Minibinder mutations against an alpha-L-rhamnosidase C-terminal domain

The binder covered a helical, largely nonpolar surface and an adjoining strand edge on the alpha-L-rhamnosidase C-terminal domain-containing protein from Echinimonas agarilytica. All structures and binding effects here were computed, not measured, and may be mistaken.

Target sequence: MNSLNHYAYGTVSRYFYEGILGIKPKSAGFKEITVSPKFGSQLTEVKGGYRTPHGEIVVSWQRNQQLVKLEVVVPKNTTVEIQLPQLSNKSLTLNGNVVTAASELKQLEAGTYQIEGVLHAAFD

Starting minibinder, 87 residues: SLSSEELLDKILERFLVIYAKVYKDEPIKFANGGIEMSPKDDDDEDEEDEEKEKKKLDKFEELFGRVFENGGDPSVEELEELLKILQ

A model of the two together, with the target as the first chain:
Amino acid sequence: MNSLNHYAYGTVSRYFYEGILGIKPKSAGFKEITVSPKFGSQLTEVKGGYRTPHGEIVVSWQRNQQLVKLEVVVPKNTTVEIQLPQLSNKSLTLNGNVVTAASELKQLEAGTYQIEGVLHAAFD
Amino acid sequence: SLSSEELLDKILERFLVIYAKVYKDEPIKFANGGIEMSPKDDDDEDEEDEEKEKKKLDKFEELFGRVFENGGDPSVEELEELLKILQ
Repeated sequence: MNSLNHYAYGTVSRYFYEGILGIKPKSAGFKEITVSPKFGSQLTEVKGGYRTPHGEIVVSWQRNQQLVKLEVVVPKNTTVEIQLPQLSNKSLTLNGNVVTAASELKQLEAGTYQIEGVLHAAFD
Repeated sequence: SLSSEELLDKILERFLVIYAKVYKDEPIKFANGGIEMSPKDDDDEDEEDEEKEKKKLDKFEELFGRVFENGGDPSVEELEELLKILQ
């Protein structure tokens, strides 16, 4: 198997983890991060990580038809806001508990977060 | 017509699908991380053979380097050309 020359993808790396995994800093030094993954229709599974000064943030998702399972691992000394515009708010869960307000996803500290939800019909 | 953001989203997803079919055991590695992906099993009708798909990746890498090398944002026309290469 070929290993990719990272020079060929060095200028593009920003687009992949920001565009597909949705990992963007909210503040300098990646102490505050936004995670807003794009659940594409041609992929069933995506997993990636980004090393920050505080540790690695890991985002992985699986899709089976309209059903999405998302896991976010937040490193120490880090706060994450998870944004899920493609998912319906009617069946969204966080660690097995129903999410009733977006504020429940706005300031998640170090830990592992498992989210399940259903894609809006417009994103089938 | 599609916005630049929408075009880029399609380009990135299409690239990952082709990459996964050609190099299925290798994640894409960057200086600060990496990405692993699995394409949808029923995507075979978009693929002729691995050699043809590898040529698409090679052509994409060449054009992508030129489009983004100058530090500016690519035009809608440039993004449309990139997407066409991956079709």

The binder's first helix lay across target Y15, F16, I20 and L43. A loop led from it into a strand that paired with the target's strand from T44 to G49, and the second helix reached target Y9, V12 and Y15. Each design was compared with the baseline, the best sequence up to that point. All mutations were in the binder.

Under F30→Q, the interface was predicted to become weaker. This loop phenylalanine had rested against target S13 and F16, and with glutamine the binder could not be placed reliably. A polar amide was probably a poor partner for the target's aromatic ring. The baseline stayed.

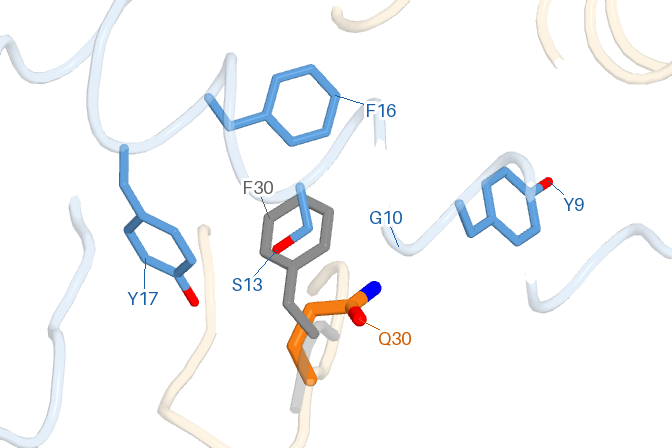
F30→Q near target S13, F16 and Y17, with the old side chain gray, the new one orange and target residues blue, as in all close-ups. Each close-up shows one of several predicted models, with close polar atoms joined by dashes; the description keeps to bonds found in a majority of the models.

Relative to the baseline, Y23→E seemed in the model to leave complex formation about the same. The tyrosine, in the first helix, had touched target N2. Glutamate met target L4 instead, as did binder L57, suggesting that this edge of the site did not need a ring. The mutation was not kept.

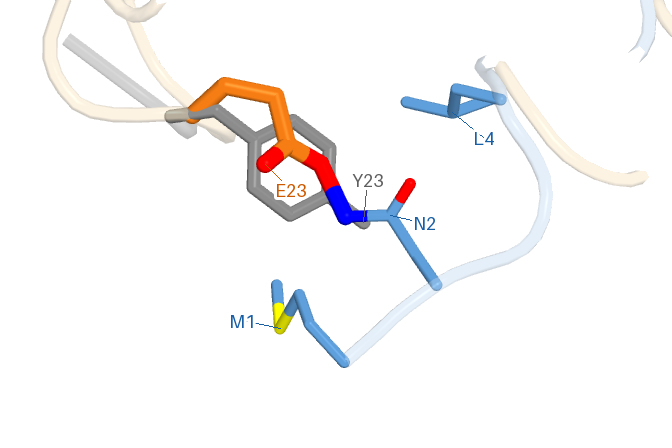
Y23→E beside target M1, N2 and L4.

The predicted binding call for L12→Q, Y19→I and E26→K was a loss. No dependable pose emerged. In the first helix, L12 had nestled among target Y15, F16, G19 and I20, whereas Y19 and loop residue E26 only grazed the target's N-terminal end. Putting a polar group into that greasy patch was the likeliest cause, though it was not tested alone. The baseline stood.

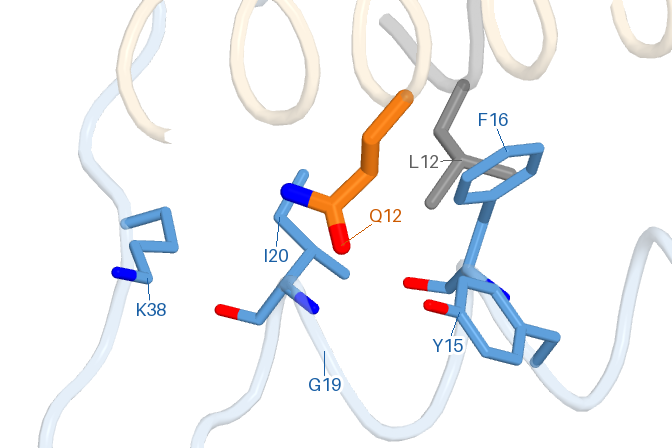
L12→Q among target Y15, F16, G19 and I20.

F15→L with G33→E gave a much worse predicted binder, with no trustworthy placement. F15, in the first helix, had lain against target Y9 and F16, and loop residue G33 had skimmed target G49. Leucine may have filled the aromatic site poorly, or glutamate may have strained a turn that relied on glycine's flexibility. Both were discarded.

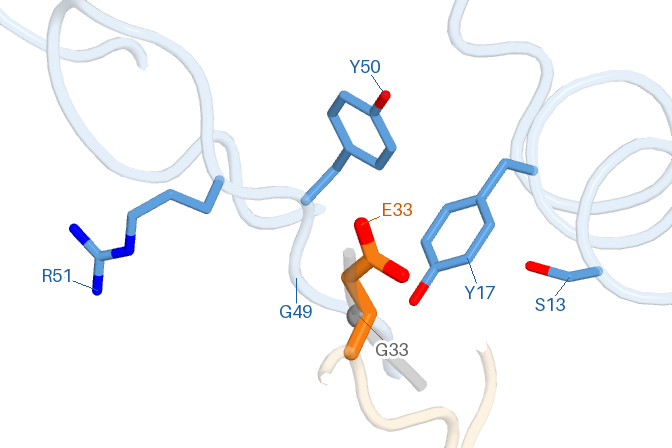
G33→E near target Y17, G49, Y50 and R51.

Y19→D with S38→G was expected to weaken the complex greatly, and the pose became uncertain. Binder Y19 had only brushed target N2 and L4, but strand residue S38 had made backbone hydrogen bonds with target T44 and E45. Glycine could have loosened that strand, while aspartate, a poor helix former, could have unsettled the first helix. Neither was retained.

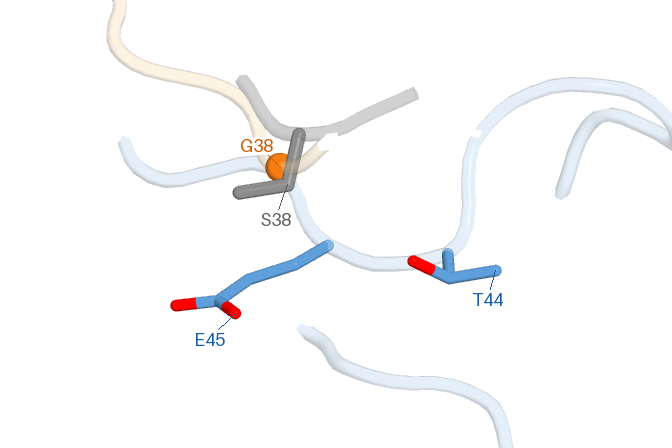
S38→G opposite target T44 and E45.

Under D25→I, the modelled interface became weaker. This loop aspartate had no persistent contact with the target, yet its replacement left the binder without a reliable pose. The contacts did not explain the result, and the baseline remained.

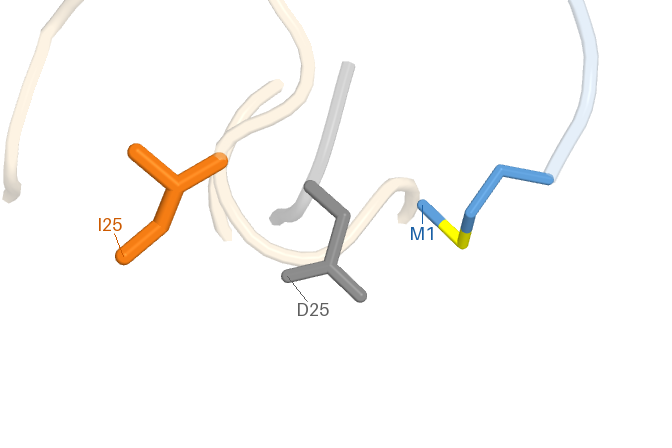
D25→I near target M1, with the variant laid onto the earlier design's pose.

Relative to the baseline, F15→W, K40→R and K54→E were predicted to disfavor complex formation. No convincing arrangement was found. Binder F15 had met target Y9 and F16, loop residue K40 had a backbone bond to target Q42 and lay along T44, and K54 in the second helix had hardly reached target N2. Tryptophan might have been too bulky, but the effects could not be separated. The set was dropped.

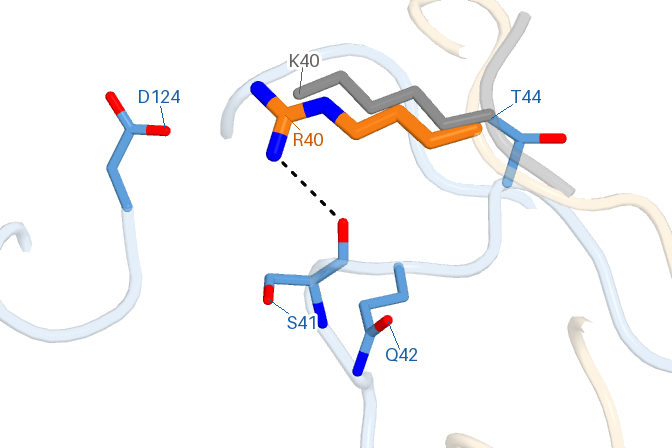
K40→R near target S41, Q42 and T44.

The computed binding call for F30→W was a gain. Tryptophan kept the loop's contacts with target S13 and F16 and extended to Y17. Nearby, binder I35 shifted from target F16 to I20 and V46. Given the earlier glutamine result, broader nonpolar coverage of this aromatic patch was a plausible explanation. This design became the baseline.

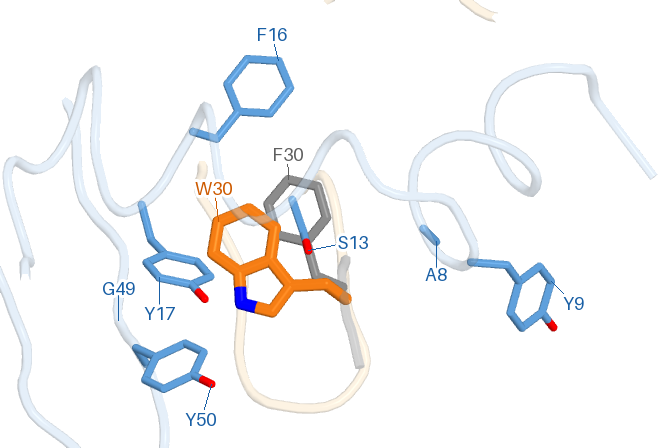
F30→W beside target S13, F16 and Y17.

E13→L, K29→F and E36→Y gave a much worse predicted binder, which settled in a different pose. E13, in the first helix, had hydrogen-bonded to the backbone of target S41 and Q42, and strand residue E36 had paired with target K47. Neither replacement held a lasting contact. Loop position 29 went from grazing target A8 to lying against F16, which apparently could not compensate. None was carried forward.

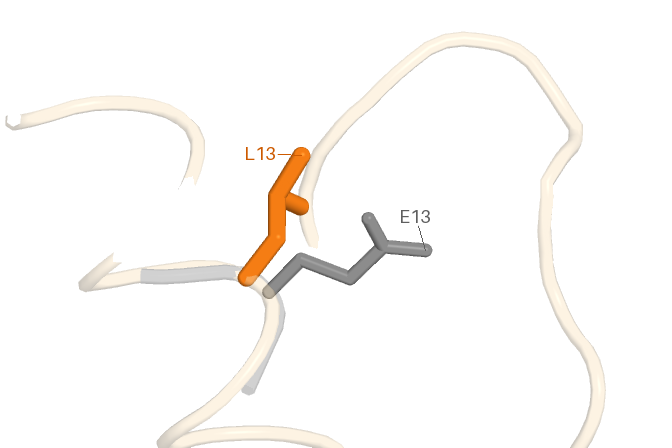
E13→L, with the old binder laid onto the new pose and no target residue close enough to draw.

E5→Q, E13→V and N32→M were expected to weaken the complex severely, and no pose was dependable. Binder E5, in the first helix, had only a marginal contact with target K38 by then. Valine could not make E13's side-chain hydrogen bonds, and methionine could not reproduce the bond from loop residue N32 to target Y50. Either loss might have contributed. The baseline was unchanged.

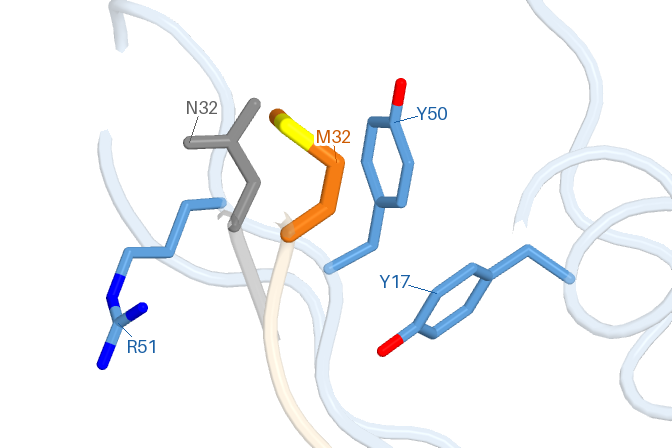
N32→M near target Y17, Y50 and R51.

Under N32→G, M37→A and F68→T, the interface was predicted to become stronger, although every side chain shrank. Glycine gave up target Y50 but kept the backbone bond to R51, so the asparagine was dispensable in this setting. In the strand, alanine retained target L43 and lost V46. In the second helix, threonine only skimmed target T11 and Y15, where phenylalanine had pressed against Y15. Binder D73 gained a salt bridge to target R14 and a hydrogen bond to Y15, perhaps because the ring's removal made room. Binder I35 regained target F16, while E61 lost target S3. All three mutations entered the baseline.

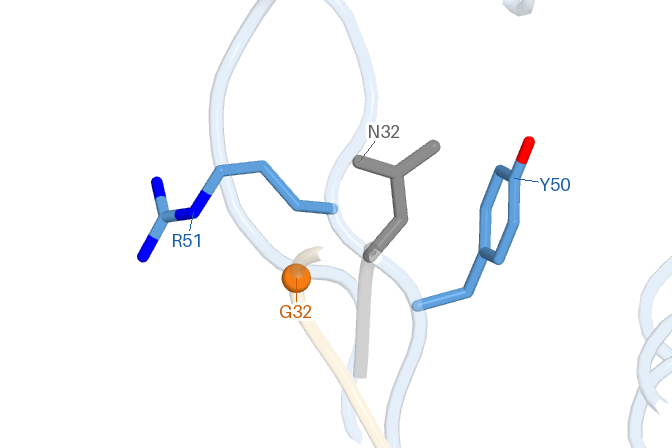
N32→G beside target Y50 and R51.

Relative to the baseline, L12→M with P39→L seemed in the model to disfavor complex formation. Methionine touched the same target Y15, F16 and I20 as leucine had. At the strand's end, L39 added a backbone bond to target T44, which proline had only brushed. The contacts offered no clear reason for the decline, though both replacements were more flexible. The pair was set aside.

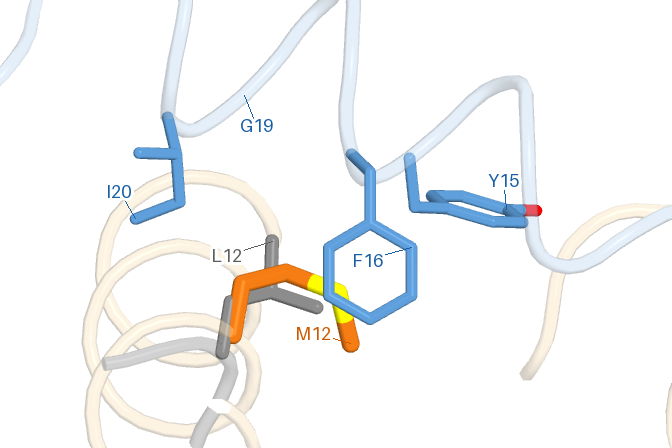
L12→M among target Y15, F16, G19 and I20.

The predicted binding call for W30→L with G34→Y was a gain. Leucine still covered target S13, F16 and Y17, so that contact did not require a ring. Tyrosine preserved the strand's backbone bond to target G49 and laid a side chain over K47, G48 and G49, where the target's glycines presumably left room. The binder's loop also gained backbone hydrogen bonds, from A31 to target S13 and Y17 and from G33 to Y17. Credit could not be divided, and both were carried forward.

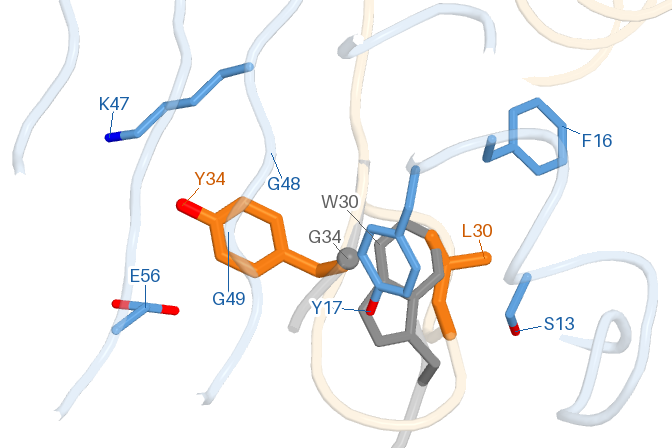
G34→Y and W30→L near target S13, F16, Y17, K47, G48 and G49.

E13→R, Y19→L and E61→P gave a worse predicted binder. Arginine touched target I20 and G40 but lacked glutamate's bonds to the S41 and Q42 backbone. L19 reached target F16, and position 61 shifted from target Y7 to Y9. The salt bridge from binder E5 to target K38 also disappeared. Charge reversal at position 13 and a proline within the second helix were both plausible liabilities. The baseline held.

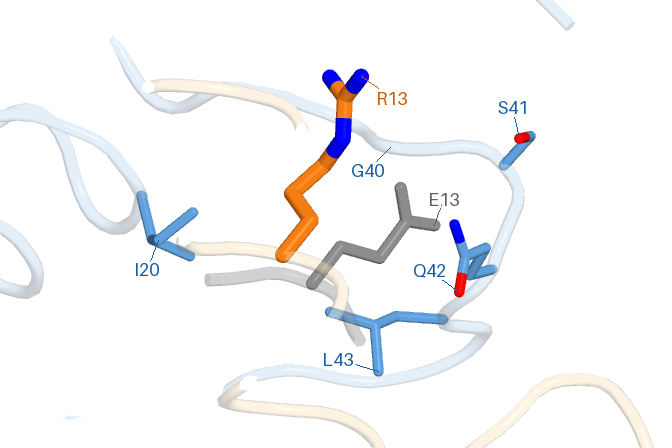
E13→R near target I20, G40, S41, Q42 and L43.

F15→Y was expected to leave the complex essentially unchanged. Tyrosine kept target F16 but lost the contact that phenylalanine had with target Y7. A ring of similar size seemed to be tolerated here, with no evident benefit from the hydroxyl. Phenylalanine stayed.

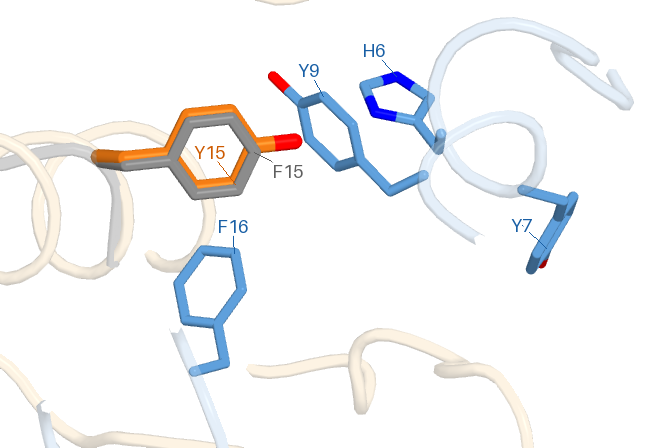
F15→Y near target H6, Y7, Y9 and F16.

Under A31→K, S38→A and L57→Y, the computed interface became weaker. Loop position 31 and strand position 38 kept their backbone hydrogen bonds. In the second helix, Y57 bonded to target N2, where leucine had merely grazed target Y7. Binder T68 lost a hydrogen bond to target T11, but the contacts otherwise gave little explanation. These mutations were not adopted.

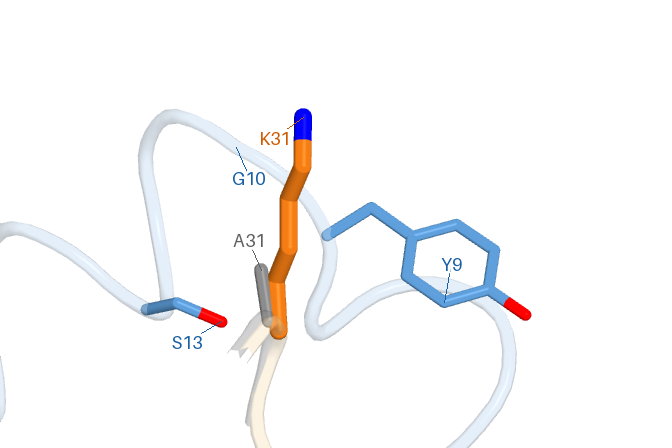
A31→K near target Y9, G10 and S13.

Relative to the baseline, K29→P with S38→K was predicted to leave complex formation about the same. Proline gave up the loop's faint contacts with target N5, Y7 and A8. Binder K38 preserved the strand pairing and added a salt bridge to target E45, which brought no net advantage in this combination. The baseline was kept.

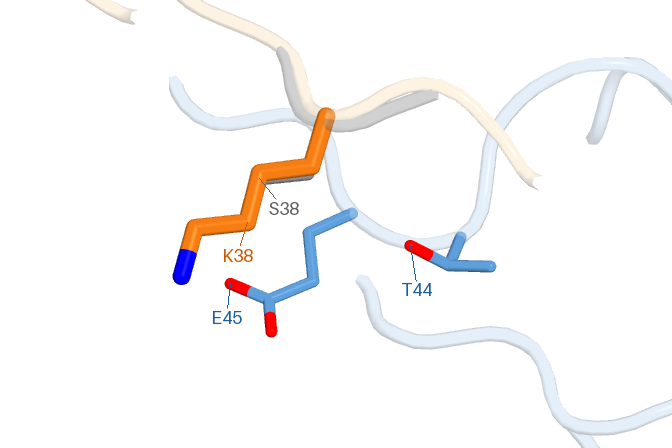
S38→K opposite target T44 and E45.

The predicted binding call for E13→D, I28→L and S38→K was a gain. The shorter aspartate lost glutamate's hydrogen bonds and only skirted target G40 to L43, so those bonds were not essential here. In the loop, I28 had scarcely reached target Y7, whereas leucine fitted against L4, Y7 and F16. Binder K38 kept the strand pairing and lay along target E45, this time without a salt bridge. The added nonpolar contact at position 28 was the most plausible source of the gain, though no design isolated it. All three were kept.

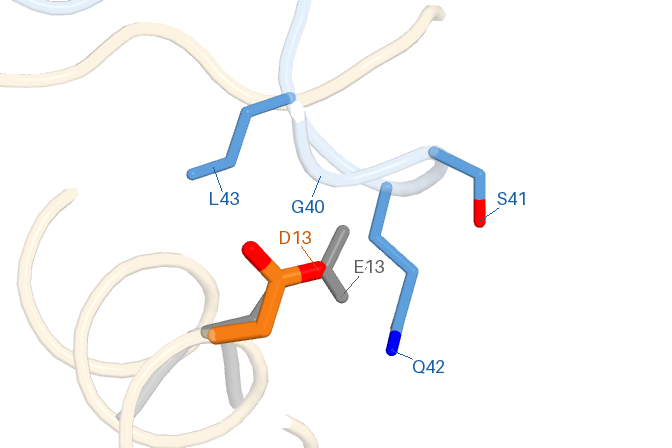
E13→D beside target G40, S41, Q42 and L43.

That design was the best overall, with a confidently modelled interface and far better predicted binding than the start. It carried E13→D, I28→L, F30→L, N32→G, G34→Y, M37→A, S38→K and F68→T.

Final sequence: SLSSEELLDKILDRFLVIYAKVYKDEPLKLAGGYIEAKPKDDDDEDEEDEEKEKKKLDKFEELFGRVTENGGDPSVEELEELLKILQ

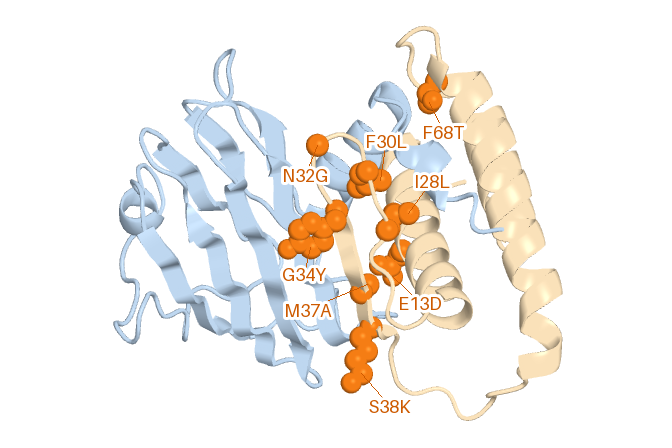
The whole final complex, with the target pale blue, the binder pale orange and side chains that differ from the start as orange spheres.

Taken together, the predictions favored a nonpolar cover over target F16 and its neighbors, supplied by binder L12, F15, L16, L28, L30 and I35. Position 30 accepted tryptophan or leucine, and position 15 phenylalanine or tyrosine. Along the target's edge from Q42 to R51, they favored continuous backbone pairing through binder positions 32 to 40, with a tyrosine over the target's glycines. Around target T11, R14 and Y15, the preferred arrangement had a small polar residue at binder position 68 and a salt bridge from D73. Binder E5 and D9 supplied negative charge for target K38, and position 13 stayed acidic in every improved design.

The predictions argued against glutamine at position 30 and isoleucine at position 25. More tentatively, since these changes came in groups, they disfavored replacing L12, Y19 or G33, putting a nonpolar or positive side chain at position 13, and placing glycine in the paired strand or proline within the second helix.